Side-chain changes in an antibody Fv against an Arthrobacter HPt domain

The helical site on this HPt domain-containing protein from Arthrobacter sp. MN05-02 mixes nonpolar side chains with arginines and glutamates. A binder has to cover the greasy surface without leaving nearby charges cut off from both water and a partner. Nothing here is measured in a laboratory: every structure and every outcome is computed.

Target: MSFLVTFTSLLGPRIARIEAAFTDKDREELITALLSLHASSTMAGAQRLQATTTHALAAEPIEDQTPGPLLEQLAAEAREFEDAARAYLQDEGVPTRTPGV

Starting Fv: VH: DVQLQESGPSLVKPSQTLSLTCSVTGDSFNNPFLSWIRKFPGNRLEYMGYVLNKNLTRYNPSLKSRISITRDTSKNQYYLDLNSVTTEDTATYYCANVDLQYWGQGTLVTVSA VL: DIVLTQSPATLSVTPGNSVSLSCRASQSVDDELHWYQQKSHESPRLLIKFTSGLESGIPSRFSGSGSGTDFTLSINSVETEDFGMYFCQQSLYFPPTFGGGTKLEIK

Predicted complex (target, then binder):
Amino acid sequence: MSFLVTFTSLLGPRIARIEAAFTDKDREELITALLSLHASSTMAGAQRLQATTTHALAAEPIEDQTPGPLLEQLAAEAREFEDAARAYLQDEGVPTRTPGV
Amino acid sequence: DVQLQESGPSLVKPSQTLSLTCSVTGDSFNNPFLSWIRKFPGNRLEYMGYVLNKNLTRYNPSLKSRISITRDTSKNQYYLDLNSVTTEDTATYYCANVDLQYWGQGTLVTVSA
Amino acid sequence: DIVLTQSPATLSVTPGNSVSLSCRASQSVDDELHWYQQKSHESPRLLIKFTSGLESGIPSRFSGSGSGTDFTLSINSVETEDFGMYFCQQSLYFPPTFGGGTKLEIK
Repeated sequence: MSFLVTFTSLLGPRIARIEAAFTDKDREELITALLSLHASSTMAGAQRLQATTTHALAAEPIEDQTPGPLLEQLAAEAREFEDAARAYLQDEGVPTRTPGV
Repeated sequence: DVQLQESGPSLVKPSQTLSLTCSVTGDSFNNPFLSWIRKFPGNRLEYMGYVLNKNLTRYNPSLKSRISITRDTSKNQYYLDLNSVTTEDTATYYCANVDLQYWGQGTLVTVSA
Repeated sequence: DIVLTQSPATLSVTPGNSVSLSCRASQSVDDELHWYQQKSHESPRLLIKFTSGLESGIPSRFSGSGSGTDFTLSINSVETEDFGMYFCQQSLYFPPTFGGGTKLEIK
């Protein structure tokens, strides 16, 4: 299974882990879940997810940030990445460089 | 390009505090989050802990009573303090970003009387 | 703590041949298994993240596979610069843990 397929399939579960950590008010689990999404997004080149998790990890105190807006943003960014990944995988032989290079 | 560099003493006496500094340069560092890792003689690697913000830390339970990791954002510097060292703390110490993608060069610290 | 067991401890190979290095976890780590190379007197170098994600700048002769508890690093057509130590590392559970390493050496 390619890395991109695996990453995309785990976006839902990773966001659910973050939500559960907020619900349980488990600070250490919240940090772990955010770092997991951050690290995998960095590897996948999912820049918006990476940036959003970086901002969430910087909150002081991290567990008191309002979860609704964060979770909505993560879900939207995950859907955007999933759509882009699906289009890329369907377009066999799609050029990976810009014209004139 | 991210550069991490550890500095501090190479020799520490038992019962003293081992204190190290990690200096970070470069704008490609995606976040200010930093980890400390050590490698013992015999190639065993141990994750020591991380710091995210000035008061957001997590330490390996094996070290929790002895370890402190702090940061100075104005200097882009991170600090490791390990109290009450013994010869078993002899190791090469590395700083790395929290995702363990970028590592410093490492610094050998020997604990000997 | 999650125990990662690497095998073999030492692997002797003639350059040009292909090898596989094993890492087994004491419980599932999902896909959060990473591979590092460390040569003498150098810091660890990230090769593979999240089982199969090749780090930028790493030659394509390196690849990773597996899931859950069983993971493999493969090196197709080993080159002389590939000799050194290889470590696996998991990040699903705190603290992150490392395997004991596999030494890849010239036959």

Numbering is sequential along each chain and follows no antibody scheme. Each design makes one change to the incumbent, the best sequence so far, which is initially the starting Fv.

The predicted affinity of the VH L52->M variant comes out behind that of the incumbent. In CDR-H2, leucine rests against target I31, and methionine keeps that contact while reaching target L57. However, VH D99 loses its hold on target H38 and A39, so the longer side chain may gain locally at a cost elsewhere.

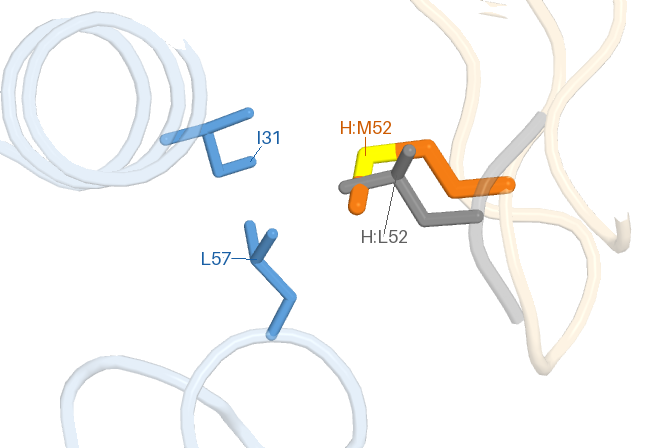
VH L52->M beside target I31 and L57, with the old side chain in gray, the new one in orange and target residues in blue. These views use one predicted model apiece and draw its polar contacts as dashes; some don't hold up in repeat predictions, and the text doesn't count them.

If VH Y50->H is applied, binding is predicted to go up, and this design becomes the incumbent. The CDR-H2 tyrosine lies against target I31 and L35, whereas histidine only grazes L35. VH L52 now meets L35 and VH N55 hydrogen-bonds to target E60, although VL E32 loses its salt bridge to target R14. The smaller ring may let the rest of the loop settle more favorably.

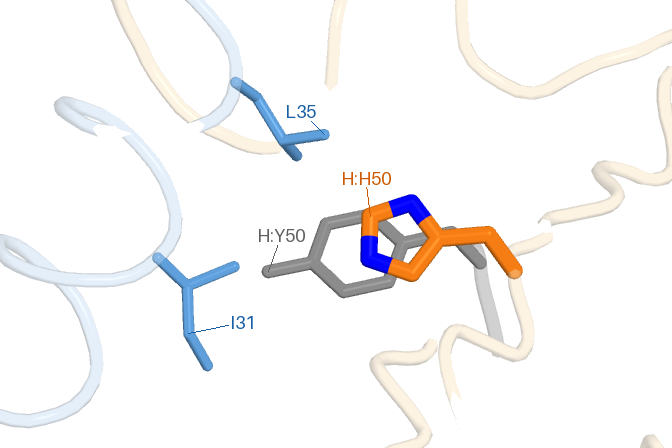
VH Y50->H with target I31 and L35.

With VH N55->E, the modelled complex seems just as tightly bound, and the incumbent stays. The CDR-H2 asparagine hydrogen-bonds to target E60. Glutamate retains a hydrogen bond through backbone but brings a like charge close to E60, apparently at little net cost.

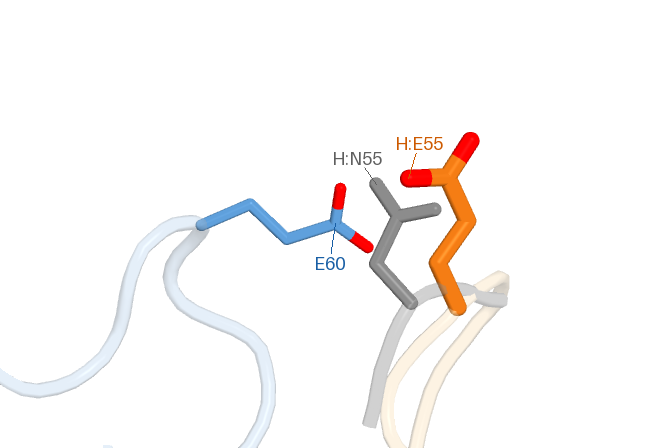
VH N55->E with target E60.

The binder bearing VL F50->Q is predicted to underperform the incumbent. This CDR-L2 phenylalanine spreads across target F3, R14, A39 and S40, while glutamine offers only a hydrogen bond to R14. That bond seems a poor exchange for the surface the ring covers.

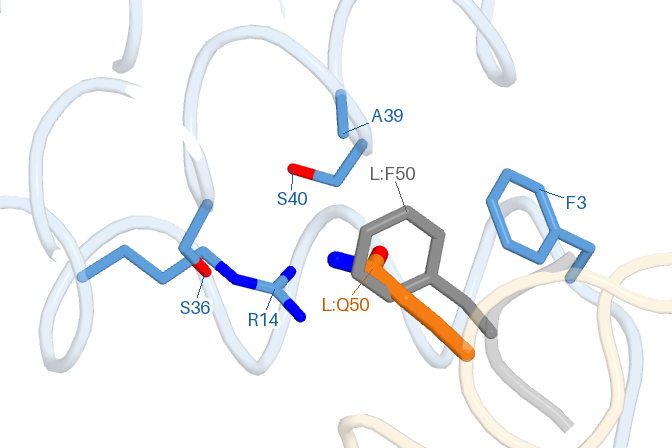
VL F50->Q with target F3, R14, S36, A39 and S40.

The VH R58->N variant is expected to bind about as well as the incumbent and is not kept. In CDR-H2, arginine forms a salt bridge with target E28, touches I31 and hydrogen-bonds to T32. Asparagine merely leans on E28, but VH L56 and the backbone of VH T57 pick up target R27. These gains may offset the missing salt bridge and some losses elsewhere.

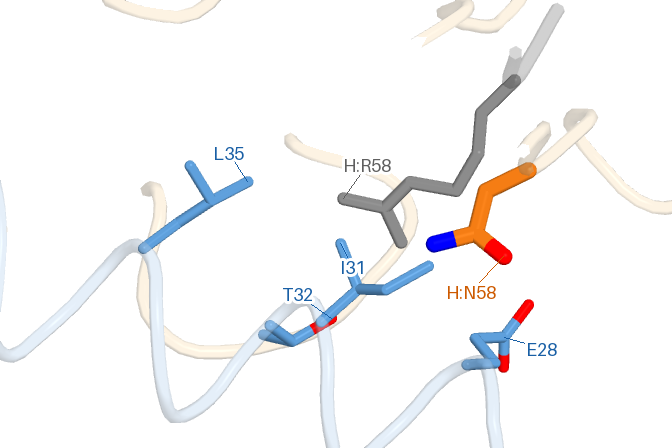
VH R58->N with target E28, I31, T32 and L35.

Predicted binding deteriorates sharply after VH F33->K. The CDR-H1 ring sits against target T54 and L57, whereas lysine finds no lasting contact, and VH N53 loses a hydrogen bond to the backbone of target A58. A flexible, charged side chain is probably ill suited to this largely nonpolar patch.

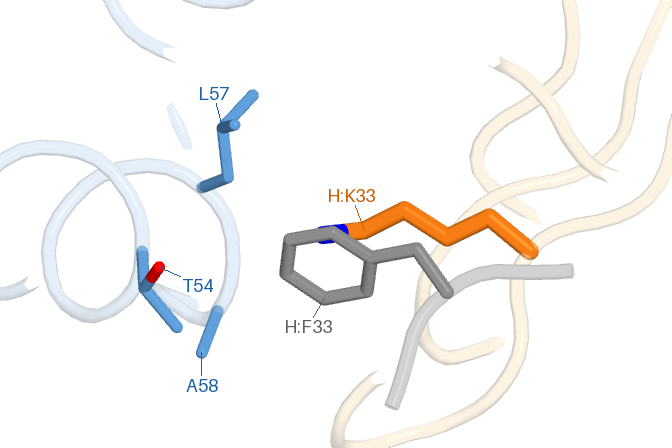
VH F33->K with target T54, L57 and A58.

The computed affinity of the VL F50->A variant comes out far behind that of the incumbent. Of the ring's partners, alanine keeps only target F3. The binder shifts on the target, and VH D99 lets go of target H38 and A39. Together with the glutamine result, this suggests that the ring both covers surface and helps seat the Fv.

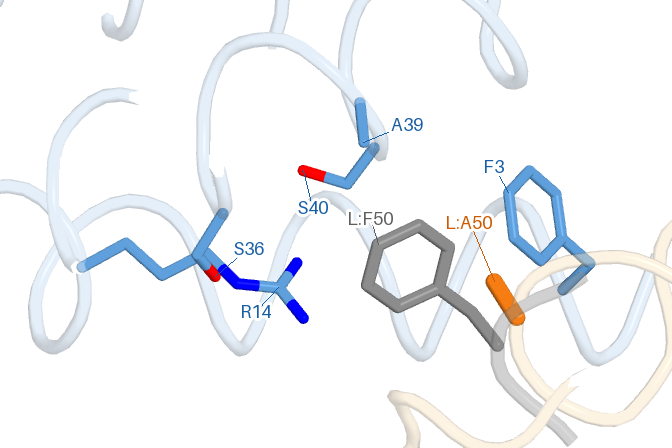
VL F50->A with target F3, R14, S36, A39 and S40.

If VL S52->T is applied, binding is expected to go up, and the change is carried forward. Serine and threonine at this CDR-L2 position both just brush target S2 and F3, so the contacts do not explain the gain.

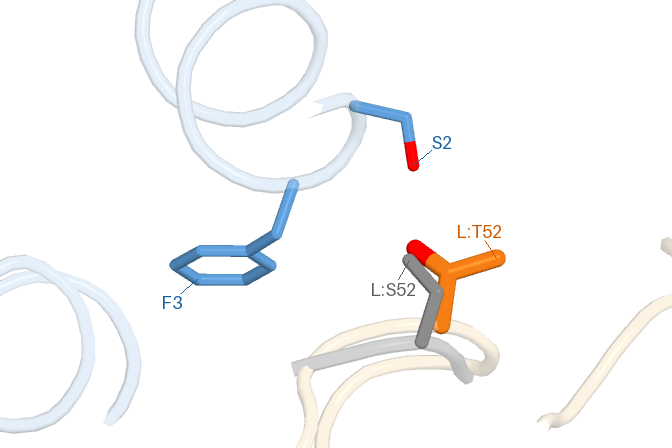
VL S52->T with target S2 and F3.

With VL G53->D, the modelled complex seems much more loosely bound. The CDR-L2 glycine skims target F3 and M43, and aspartate presses against both. The added contact places a carboxylate against nonpolar side chains, which probably costs hydration. The loop may also need the backbone freedom of glycine.

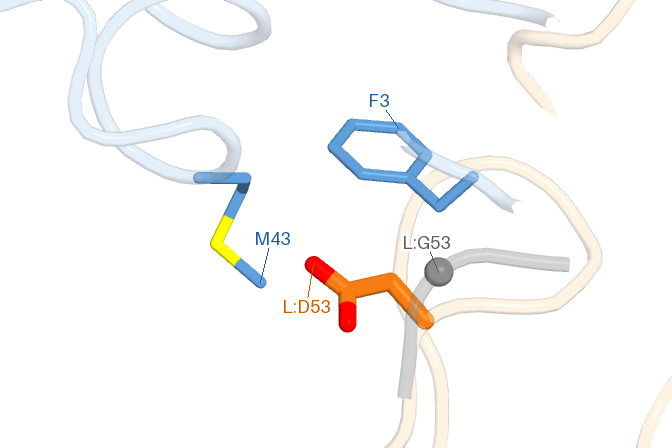
VL G53->D with target F3 and M43.

The binder bearing VH N30->E is predicted to perform like the incumbent, which is retained. The CDR-H1 asparagine has only glancing contact with target H38 and Q50, and glutamate has no persistent partner. There seems to be little to lose at this edge of the interface.

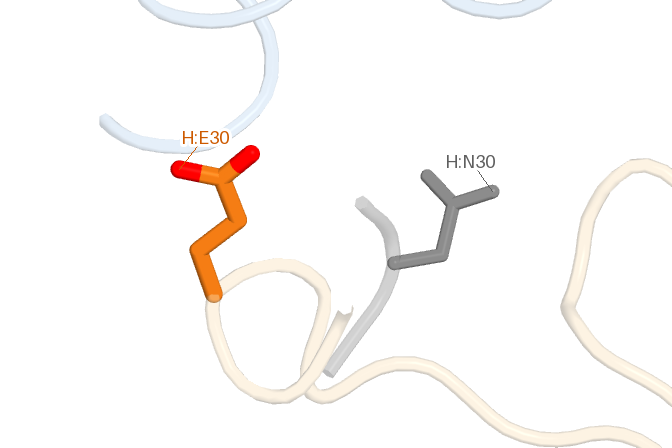
VH N30->E, with the old binder laid onto the new pose and no target residue near enough to draw.

The VL L92->R variant is expected to bind more tightly than the incumbent and replaces it. The CDR-L3 leucine makes a backbone hydrogen bond to target R17. Arginine instead lies along R17 and forms a salt bridge with target E29. The new ion pair plausibly outweighs the repulsion between the neighboring arginines.

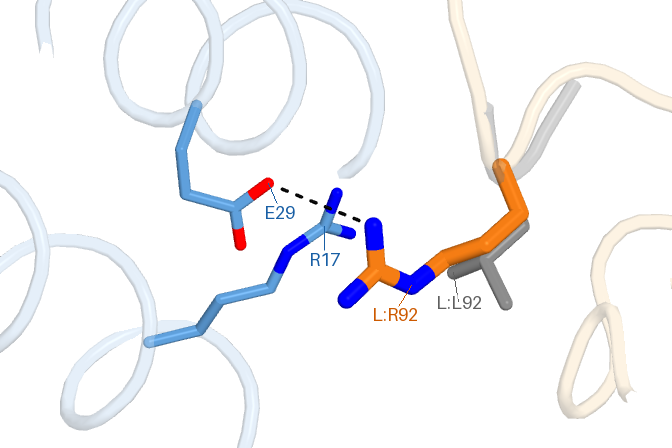
VL L92->R with target R17 and E29.

Predicted binding deteriorates when VL G53->D is made in this newer incumbent, plainly though less steeply than before. Aspartate again pushes against target F3 and M43 where glycine only skims them, and this time VL F50 loses contact with F3. A penalty in both backgrounds points to a local mismatch.

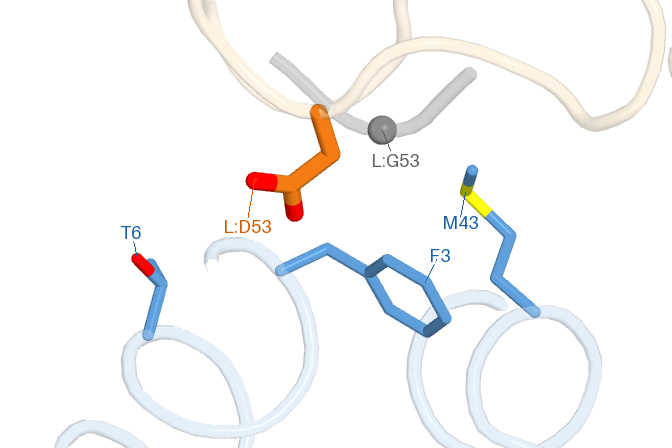
VL G53->D with target F3, T6 and M43.

The predicted affinity of the VH L56->T variant comes out ahead, making it the incumbent. In CDR-H2, leucine contacts target I31 and I62, and threonine keeps only I62. Some other packing also goes, but VH N53 gains a hydrogen bond to the backbone of target A59. The shorter side chain may let the binder's loop fit the target's loop better.

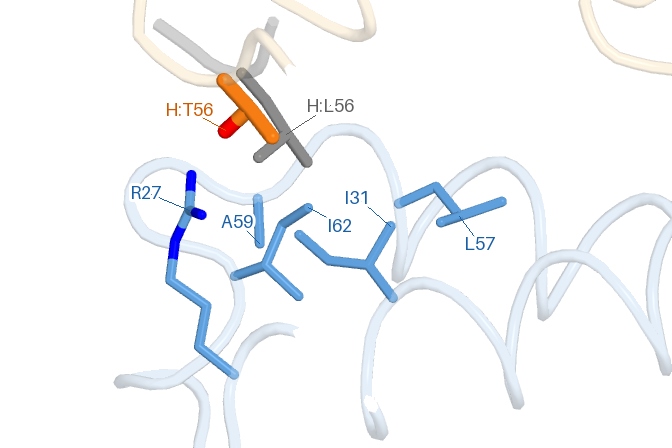
VH L56->T with target R27, I31, L57, A59 and I62.

If VH N30->V is applied, binding is expected to stay flat, and the change is dropped. Asparagine now lightly touches target Q50 and T54, and valine grazes only T54. As with glutamate, the position appears too peripheral to matter much.

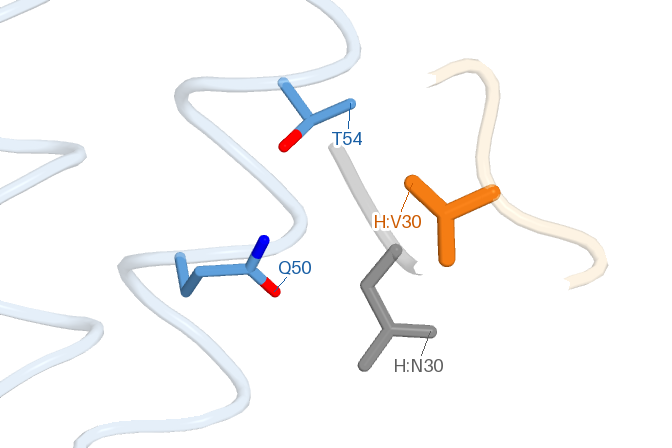
VH N30->V with target Q50 and T54.

With VH R58->Y, the modelled complex seems more loosely bound. Tyrosine rests against target E28 but gives up arginine's salt bridge and hydrogen bonds at E28 and T32, along with its contact with I31. VH N53 and T56 also lose contacts. Since asparagine is tolerated in an earlier background, lost charge is unlikely to be the whole cause, and the bulky ring may hinder compensation by its neighbors.

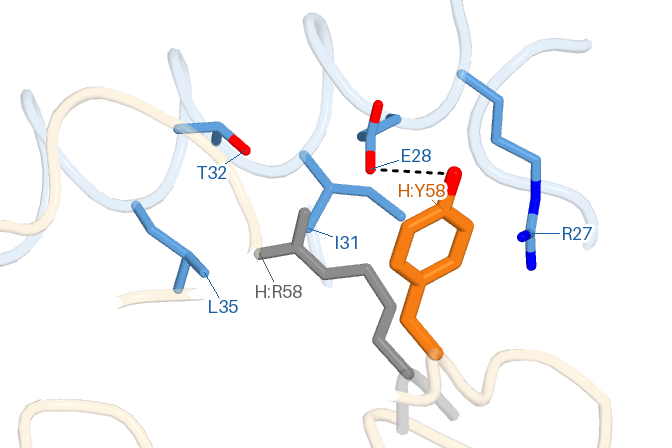
VH R58->Y with target R27, E28, I31, T32 and L35.

The binder bearing VH N53->K is predicted to perform like the incumbent and is not adopted. The CDR-H2 asparagine hydrogen-bonds to the backbone of target L57, A58 and A59 and touches E60. Lysine loses those bonds and lies against A58 and E60 without a salt bridge. New packing by VH F33 and L52, and a backbone hydrogen bond from VH K54 to target E60, may make up the difference.

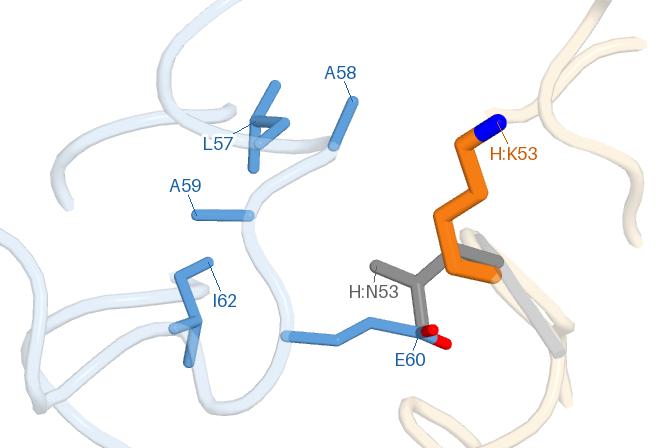
VH N53->K with target L57, A58, A59, E60 and I62.

The best design overall carries VH Y50->H, VH L56->T, VL S52->T and VL L92->R. It is predicted to bind far better than the starting Fv, with a confidently modelled interface.

Final Fv: VH: DVQLQESGPSLVKPSQTLSLTCSVTGDSFNNPFLSWIRKFPGNRLEYMGHVLNKNTTRYNPSLKSRISITRDTSKNQYYLDLNSVTTEDTATYYCANVDLQYWGQGTLVTVSA VL: DIVLTQSPATLSVTPGNSVSLSCRASQSVDDELHWYQQKSHESPRLLIKFTTGLESGIPSRFSGSGSGTDFTLSINSVETEDFGMYFCQQSRYFPPTFGGGTKLEIK

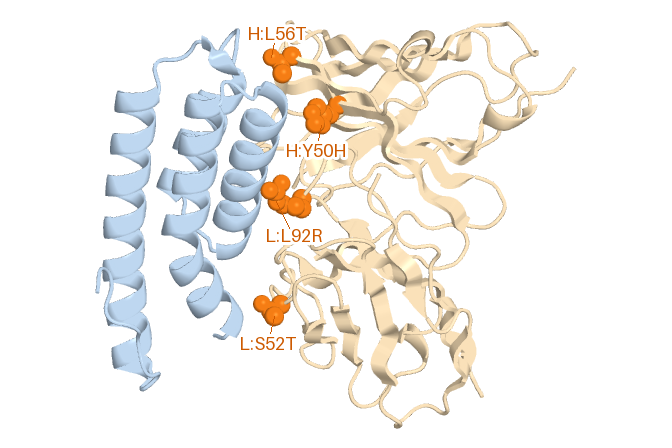
The whole final complex, with the target in pale blue, the binder in pale orange and side chains that differ from the start as orange spheres.

The predictions favor a binder anchored by aromatic rings, with VH F33 on target T54 and L57 and VL F50 across target R14, A39 and S40. Around these they favor arginine at VL 92 for target E29, threonine at VL 52, and the smaller histidine and threonine at VH 50 and 56. The final model also pairs VL D31 and E32 with target R14 and R17, VH D99 with target H38, and VH V98 with target L35, though none of these positions is varied. Arginine at VH 58 complements target E28, but asparagine serves about as well, and VH 30, 53 and 55 tolerate the substitutions tried.

The predictions disfavor small or polar replacements for the anchoring rings, methionine at VH 52, tyrosine at VH 58, and aspartate in place of VL G53 beside target F3 and M43. Added contact is no guarantee of better predicted binding here, and the size and polarity of each side chain need to suit the patch it faces.